# Side-chain recognition of an extensin-like C-terminal domain

Target, an extensin-like C-terminal domain-containing protein from Gammaproteobacteria: MADDRAGCLAALDTVPGGELHYTPLADYSPTASCPLSNIVRMQSSGVAFNQSFVASCPMALAWVMYERHALQPAAEEIMGSRVSQVNHVGSFACRNVYGRETGRRSEHATAEALDVVGFVFENSQRVTLINHWDDEGETGEFLRAARDGACNTFGNVLGPDYNAAHADHFHMGMRGFRLCR

Starting minibinder: MGLTLEEIQEAIKKAKEKGKLDKTVEFAKNNKASKYVDKVKNNSFTEKEIKEHFLDIMFIYKHIKRILKQ

Co-folded model of the target and the binder:
Amino acid sequence: MADDRAGCLAALDTVPGGELHYTPLADYSPTASCPLSNIVRMQSSGVAFNQSFVASCPMALAWVMYERHALQPAAEEIMGSRVSQVNHVGSFACRNVYGRETGRRSEHATAEALDVVGFVFENSQRVTLINHWDDEGETGEFLRAARDGACNTFGNVLGPDYNAAHADHFHMGMRGFRLCR
Amino acid sequence: MGLTLEEIQEAIKKAKEKGKLDKTVEFAKNNKASKYVDKVKNNSFTEKEIKEHFLDIMFIYKHIKRILKQ
Repeated sequence: MADDRAGCLAALDTVPGGELHYTPLADYSPTASCPLSNIVRMQSSGVAFNQSFVASCPMALAWVMYERHALQPAAEEIMGSRVSQVNHVGSFACRNVYGRETGRRSEHATAEALDVVGFVFENSQRVTLINHWDDEGETGEFLRAARDGACNTFGNVLGPDYNAAHADHFHMGMRGFRLCR
Repeated sequence: MGLTLEEIQEAIKKAKEKGKLDKTVEFAKNNKASKYVDKVKNNSFTEKEIKEHFLDIMFIYKHIKRILKQ
């Protein structure tokens, strides 16, 4: 699946109504440690983004399934409004593991994760992880549902309950660590 | 990426053999895919349905593959 570029792009093209706007990209390696293959630039999906981002095609597909089956249903059912915009701090970052302490391979170095910080709704509400994760009302309920739903389409989701480094975002990654915190 | 009829049929068959079909049906009910419950129970998806409802059926398929690894 991850190495089937044509099949993955065809899958993205099944998104109804022209809601998905993306540009296929050629493979690109800004450094030897950050090889990007089977990538697209995501401009918008059923939501706007605060900026476009580079994503592996499998991650773009995971995002579209997530929007359809989890994010927008949770927004409608819990918040009474669809999400109009997702705010994120990026997918691809050529963070050199060798320039830092040894540790986990970064999913961002291959455009296989997205760091989401907040949501804007069609009714103009704004919800952020840093401000609302611990709310006991509907905004906290929504954020918890948004995390749990991402765990059905991404391989791991790390949020504020995982550690302090994730207090302000969900890390939604493709690799099969099976963490949902 | 393609999802073939054989792939979804085999995944449903394995879920039934491992006693996980009820979990699959519950997942579909709880994740805005309840209209596919009978297709999962009866293993009766068609190639036409896969083409027309690809995102939904792929969503169900990925869940089945995930629970079969547990």

All structures and effects described here were computed, and real binding may differ.

## The edge around the target's His69

The first variant was K32Y+D56N. The binder's Lys32 lay against the target's Pro73 and paired with Glu77, while its Asp56 formed a salt bridge to Arg68 and a hydrogen bond to His69. Binding was predicted to weaken greatly. No reliable complex emerged, perhaps because both charge pairs had been removed.

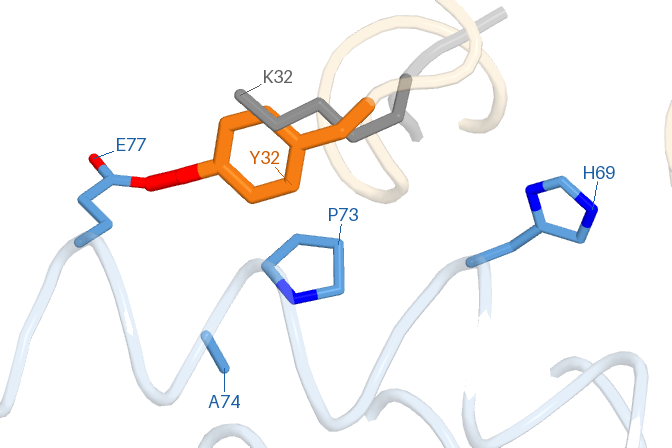
K32Y near the target's Pro73 and Glu77; close-ups show old side chains gray, new ones orange and target residues blue. Each close-up shows one of several predicted models, with close polar atoms joined by dashes; the discussion ignores those that don't recur across predictions.

A28V+K32G+M58Q replaced Lys32 again, along with Ala28, which had no lasting contact, and Met58, which rested on the target's Met65. This was a far poorer predicted binder, with no dependable placement. Glycine could not supply lysine's salt bridge, a possible cause.

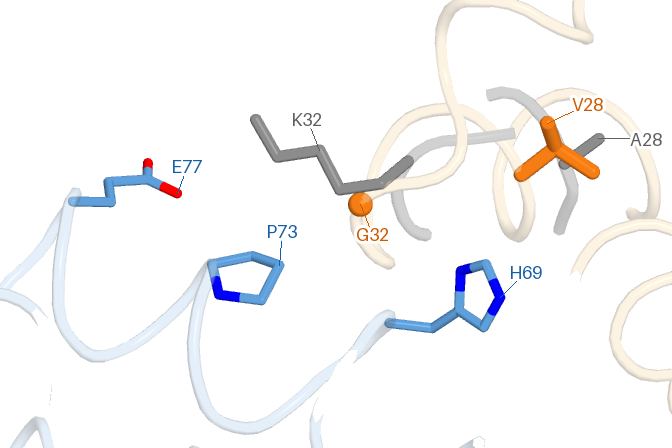
K32G and A28V with the target's His69, Pro73 and Glu77.

## The surface from the target's Ala11 to Met65

M58Q+K62I changed two binder residues that touched the target's Met65. Predicted binding was essentially unchanged, and the starting design was retained. Both new side chains still met Met65, suggesting that this contact tolerated varied chemistry.

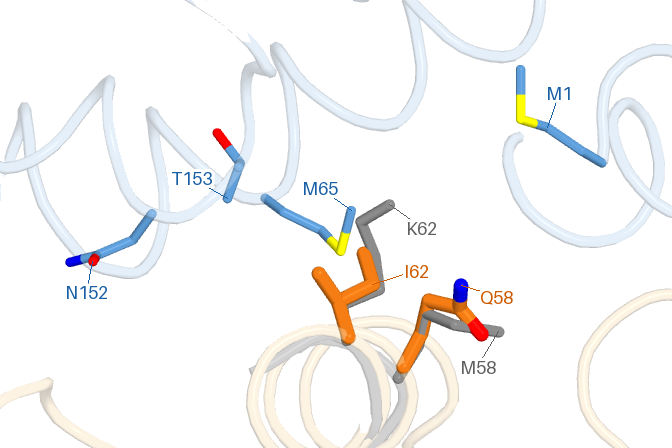
K62I and M58Q beside the target's Met65.

N30K+K62I paired the same replacement of Lys62 with one at Asn30, which had no steady partner. It was a better predicted binder and became the best design so far. Ile62 lay on the target's Met65, plausibly a better match for that nonpolar side chain, while Lys30 made no persistent contact. Neither replacement was tested alone.

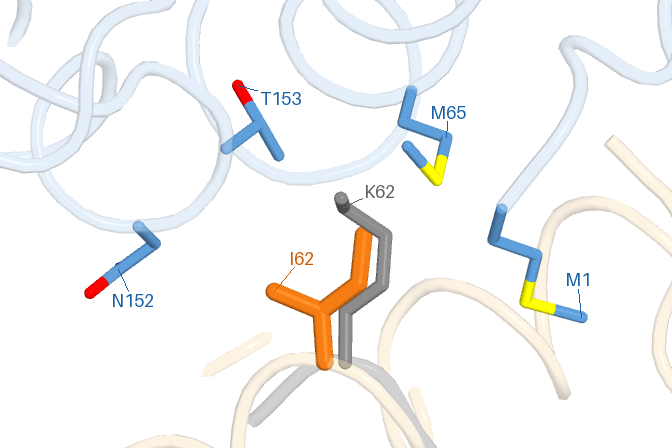
K62I with the target's Met65, Asn152 and Thr153.

F54I+M58Q+I62V altered Phe54, which covered the target's Ala11 and Thr14, and the two residues on its Met65. The variant was predicted to weaken binding sharply. Ile54 and Gln58 kept those partners, but Val62 left Met65 and only grazed Asn152, and the binder's Met1 lost the target's Cys8 and Leu61. Smaller side chains may have filled this surface less well.

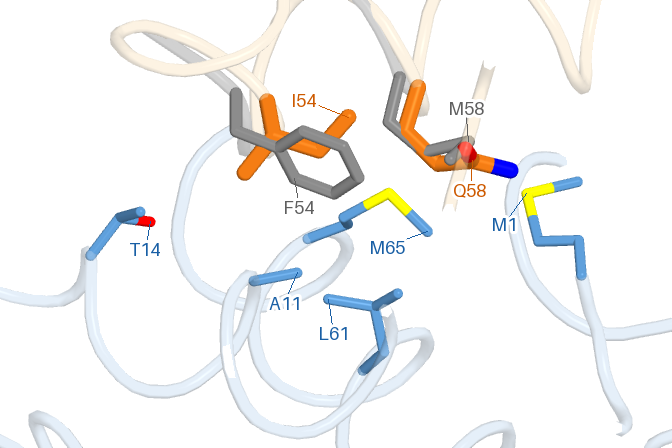
F54I and M58Q near the target's Ala11, Thr14 and Met65.

F54L+H63F replaced Phe54 differently, together with His63, which had no regular target contact. Predicted binding strengthened, and both replacements were carried forward. Leu54 still covered the target's Ala11 and Thr14, so an aromatic ring seemed unnecessary there. The binder's Leu55 exchanged the target's Val15 for Ala11, and Phe63 found no steady partner. The contacts did not clearly explain the gain.

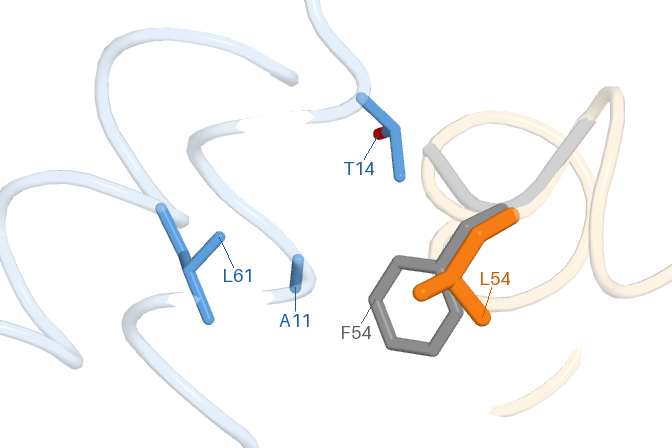
F54L with the target's Ala11, Thr14 and Leu61.

In A33L+L54Q+M58Q, the outgoing Ala33 had brushed the target's His69, Leu54 had lain over Ala11 and Thr14, and Met58 had touched Met65. This better predicted binder became the best design so far.

The binder shifted on the target. Leu33 now met Met65, Gln54 stayed over Ala11 and Thr14, and Gln58 settled against Gly7, Cys8, Ala11 and Leu61. The binder's Phe27 and Lys30 reached the target's Phe177 and Asn152, respectively, although its Glu7 came near the like-charged Asp4. Since M58Q had brought no gain in earlier combinations, the benefit probably depended on the new arrangement as a whole.

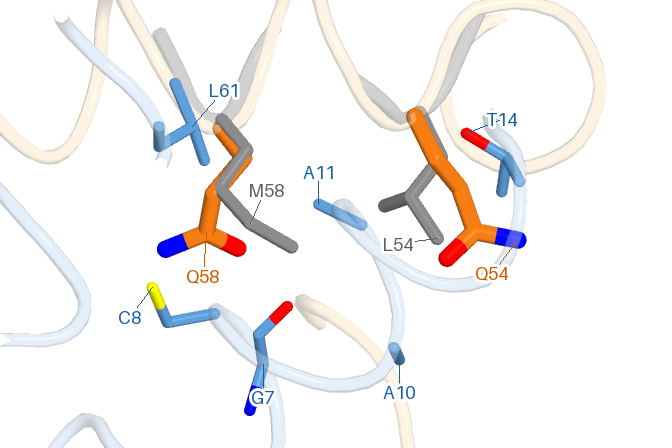
M58Q and L54Q by the target's Gly7, Cys8, Ala11, Thr14 and Leu61, with the old binder overlaid on the new pose.

## The target's Thr153 and the face leading to His69

N31L+R66S replaced two hydrogen-bonding residues. The binder's Asn31 bonded to the target's Thr153 and the backbone of Asn152. Its Arg66 bonded to the backbone at Thr153, Phe154 and Met174 and lay against Met174 and Phe177. Predicted binding fell steeply. Leu31 kept only a packing contact with Thr153, and Ser66 had no stable partner. Leucine's side chain cannot hydrogen-bond, and serine was probably too short to replace arginine.

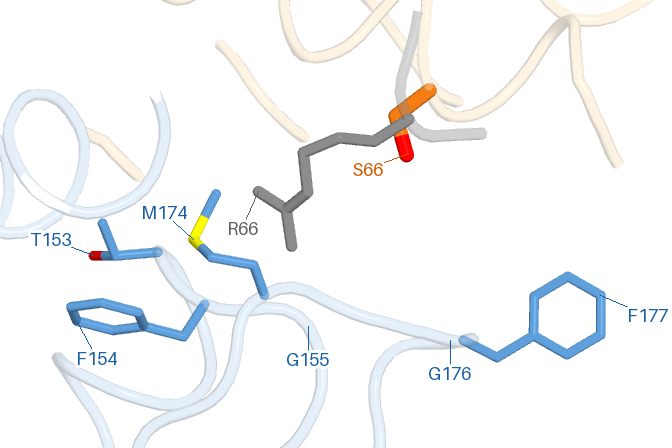
R66S with the target's Thr153, Phe154, Met174 and Phe177.

Q58R+F59Y changed Gln58, seated by the target's Gly7, Cys8, Ala11 and Leu61, and Phe59, which contacted Leu61, Ala62, Met65 and Thr153. The result was a much poorer predicted binder. In a shifted pose, Arg58 touched Leu61 and Met65, while Tyr59 moved toward His69 and hydrogen-bonded to Asn152. The added charge or hydroxyl may have fitted the largely nonpolar site badly.

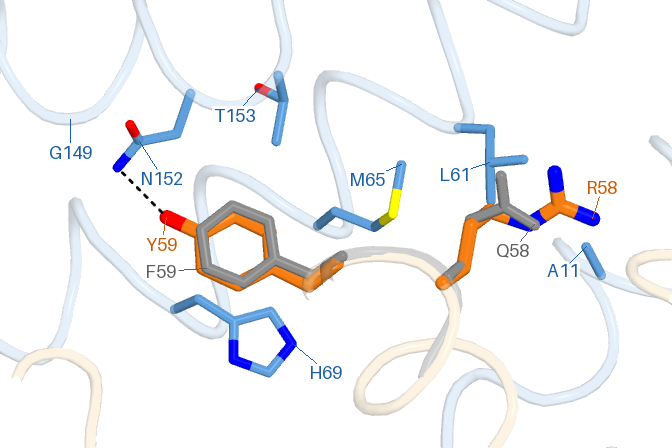
F59Y and Q58R near the target's Leu61, Met65, His69 and Asn152, with the old binder overlaid on the new pose.

L33Y+D56E enlarged Leu33, on the target's Met65, and Asp56, by then only skimming Met65 and His69. It was predicted to weaken binding substantially. Both new residues touched Met65, and Tyr33 also reached His69, which the binder's Lys32 no longer leaned against. Crowding at this edge was a possible explanation.

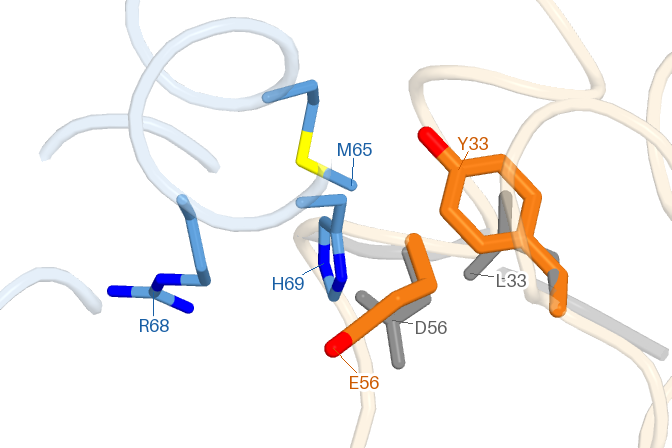
L33Y and D56E beside the target's Met65, Arg68 and His69.

K32R+D56N+Q58V altered Asp56 and Gln58 again, plus Lys32, which rested against the target's His69 and bonded to its backbone. This too was a far poorer predicted binder. Arg32 preserved those interactions and Asn56 remained marginal, but Val58 retained only the target's Ala11. Its shorter reach offered the most visible explanation, though it was not isolated.

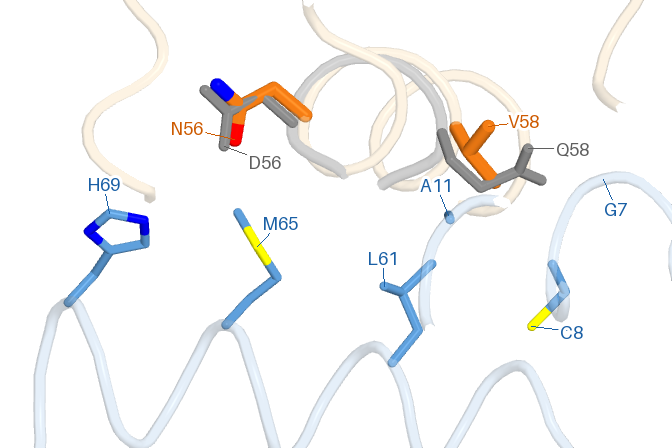
Q58V and D56N with the target's Gly7, Cys8, Ala11, Leu61 and Met65.

## The rim and the central patch

K30N+K32G+Q54I replaced the binder residues touching the target's Asn152, its His69, and its Ala11 and Thr14, respectively. Predicted binding weakened markedly, and no trustworthy pose was found. Lost lysine contacts may have mattered, as may the branching of isoleucine close to the helix backbone.

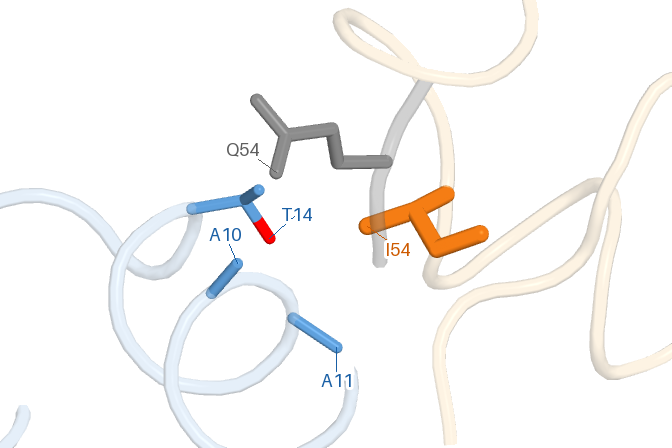
Q54I by the target's Ala10, Ala11 and Thr14.

N31Y+K69M changed Asn31, bonded to the target's Asn152 and Thr153, and Lys69, which had no consistent contact. The variant was a considerably poorer predicted binder. Tyr31 still bonded to the target's Asn152 and touched Ala70, and Met69 reached Arg178. However, the binder moved, and its Phe27 lost the target's Phe177. The ring may have been too large for asparagine's place.

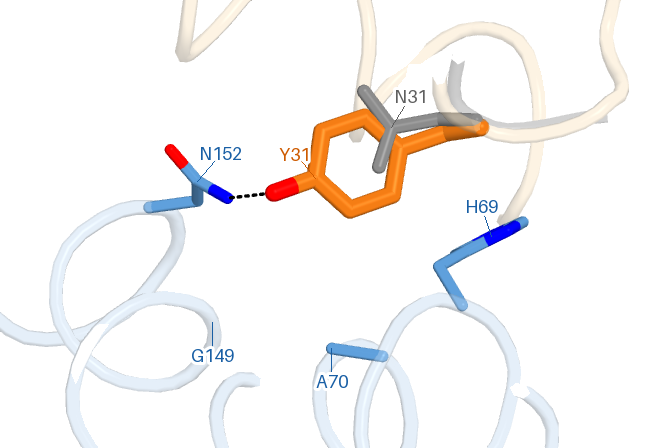
N31Y near the target's Ala70 and Asn152, with the old binder overlaid on the new pose.

L55E+F59W replaced Leu55, which contacted the target's Ala11, Val15, Leu61 and Met65, and the neighboring Phe59. It was predicted to weaken binding severely, and the placement was uncertain. Burying a carboxylate among nonpolar groups is costly, and tryptophan may have exceeded the available space.

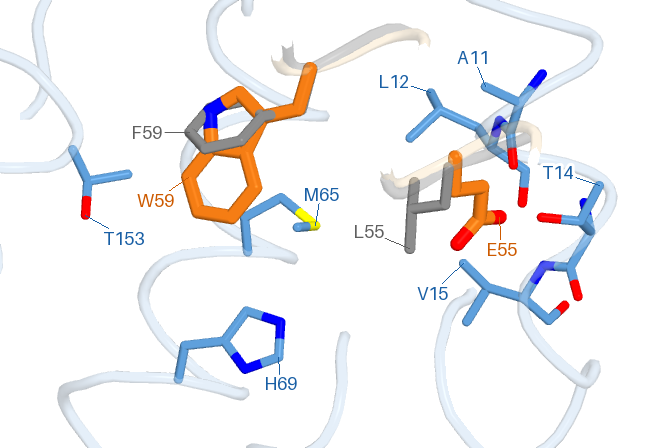
F59W and L55E near the target's Ala11, Val15, Met65 and Thr153, with the variant overlaid on the earlier pose.

Q54R+Y61L+K65L changed Gln54, over the target's Ala11 and Thr14, Tyr61, hydrogen-bonded to its Asp4, and Lys65, in faint contact with Asp4. A far poorer predicted binder resulted. The pose changed, none of the new residues held a steady contact, and the binder's Asn31 lost its bond to the target's Thr153. Removing the polar partners of Asp4 may have contributed.

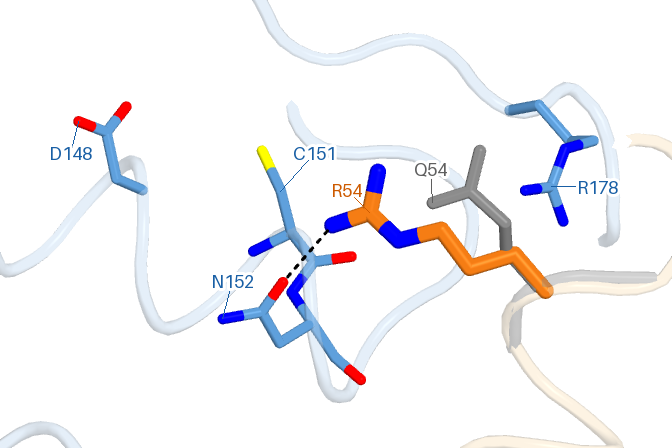
Q54R with the target's Asp148, Cys151, Asn152 and Arg178, the old binder overlaid on the new pose.

N31P+L55F+Q70S replaced the hydrogen-bonding Asn31, the central Leu55 and Gln70, which lightly touched the target's Gly176 and Phe177. Predicted binding dropped greatly, with no credible complex. Proline could have disturbed the helix while removing hydrogen bonds, and phenylalanine could have overfilled leucine's site.

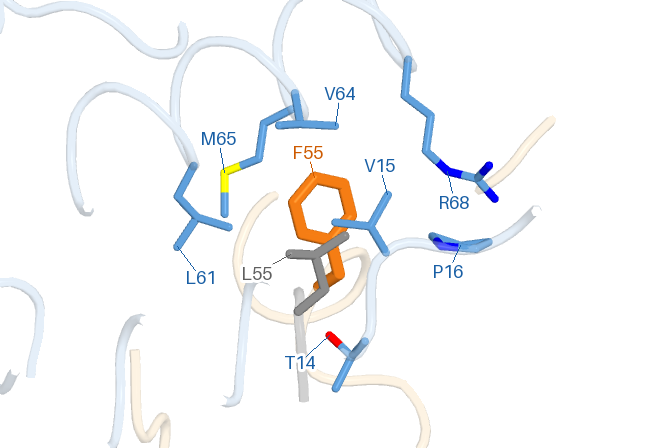
L55F near the target's Val15, Leu61 and Met65.

## What the target favors

The best design overall carried N30K+A33L+F54Q+M58Q+K62I+H63F and was a far better predicted binder than the start, with a confidently modelled interface.

Final sequence: MGLTLEEIQEAIKKAKEKGKLDKTVEFAKKNKLSKYVDKVKNNSFTEKEIKEHQLDIQFIYIFIKRILKQ

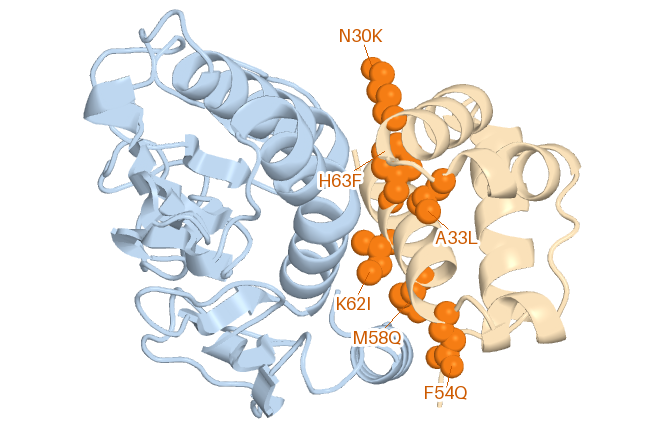
The final complex, with the target pale blue, the binder pale orange and changed side chains as orange spheres.

The predictions favored a nonpolar center, with binder Leu33, Leu55, Phe59 and Ile62 covering the target's surface around Leu61 and Met65, and Phe27 and Phe63 meeting its Phe177. Uncharged Gln54 and Gln58 suited the adjoining helix from the target's Gly7 to Thr14, although position 54 also accepted leucine or phenylalanine in earlier designs.

Around this center, they favored polar side chains of suitable reach: Asn31 at the target's Asn152 and Thr153, Arg66 at the backbone of Thr153, Phe154 and Met174, Lys32 at His69, and Tyr61 at Asp4.

They disfavored variants that removed these hydrogen bonds, placed charge at binder positions 54, 55 or 58, enlarged 31, 33, 55 or 59, or put isoleucine at 54 or valine at 58 or 62. Because every variant combined replacements, these individual preferences remained inferences.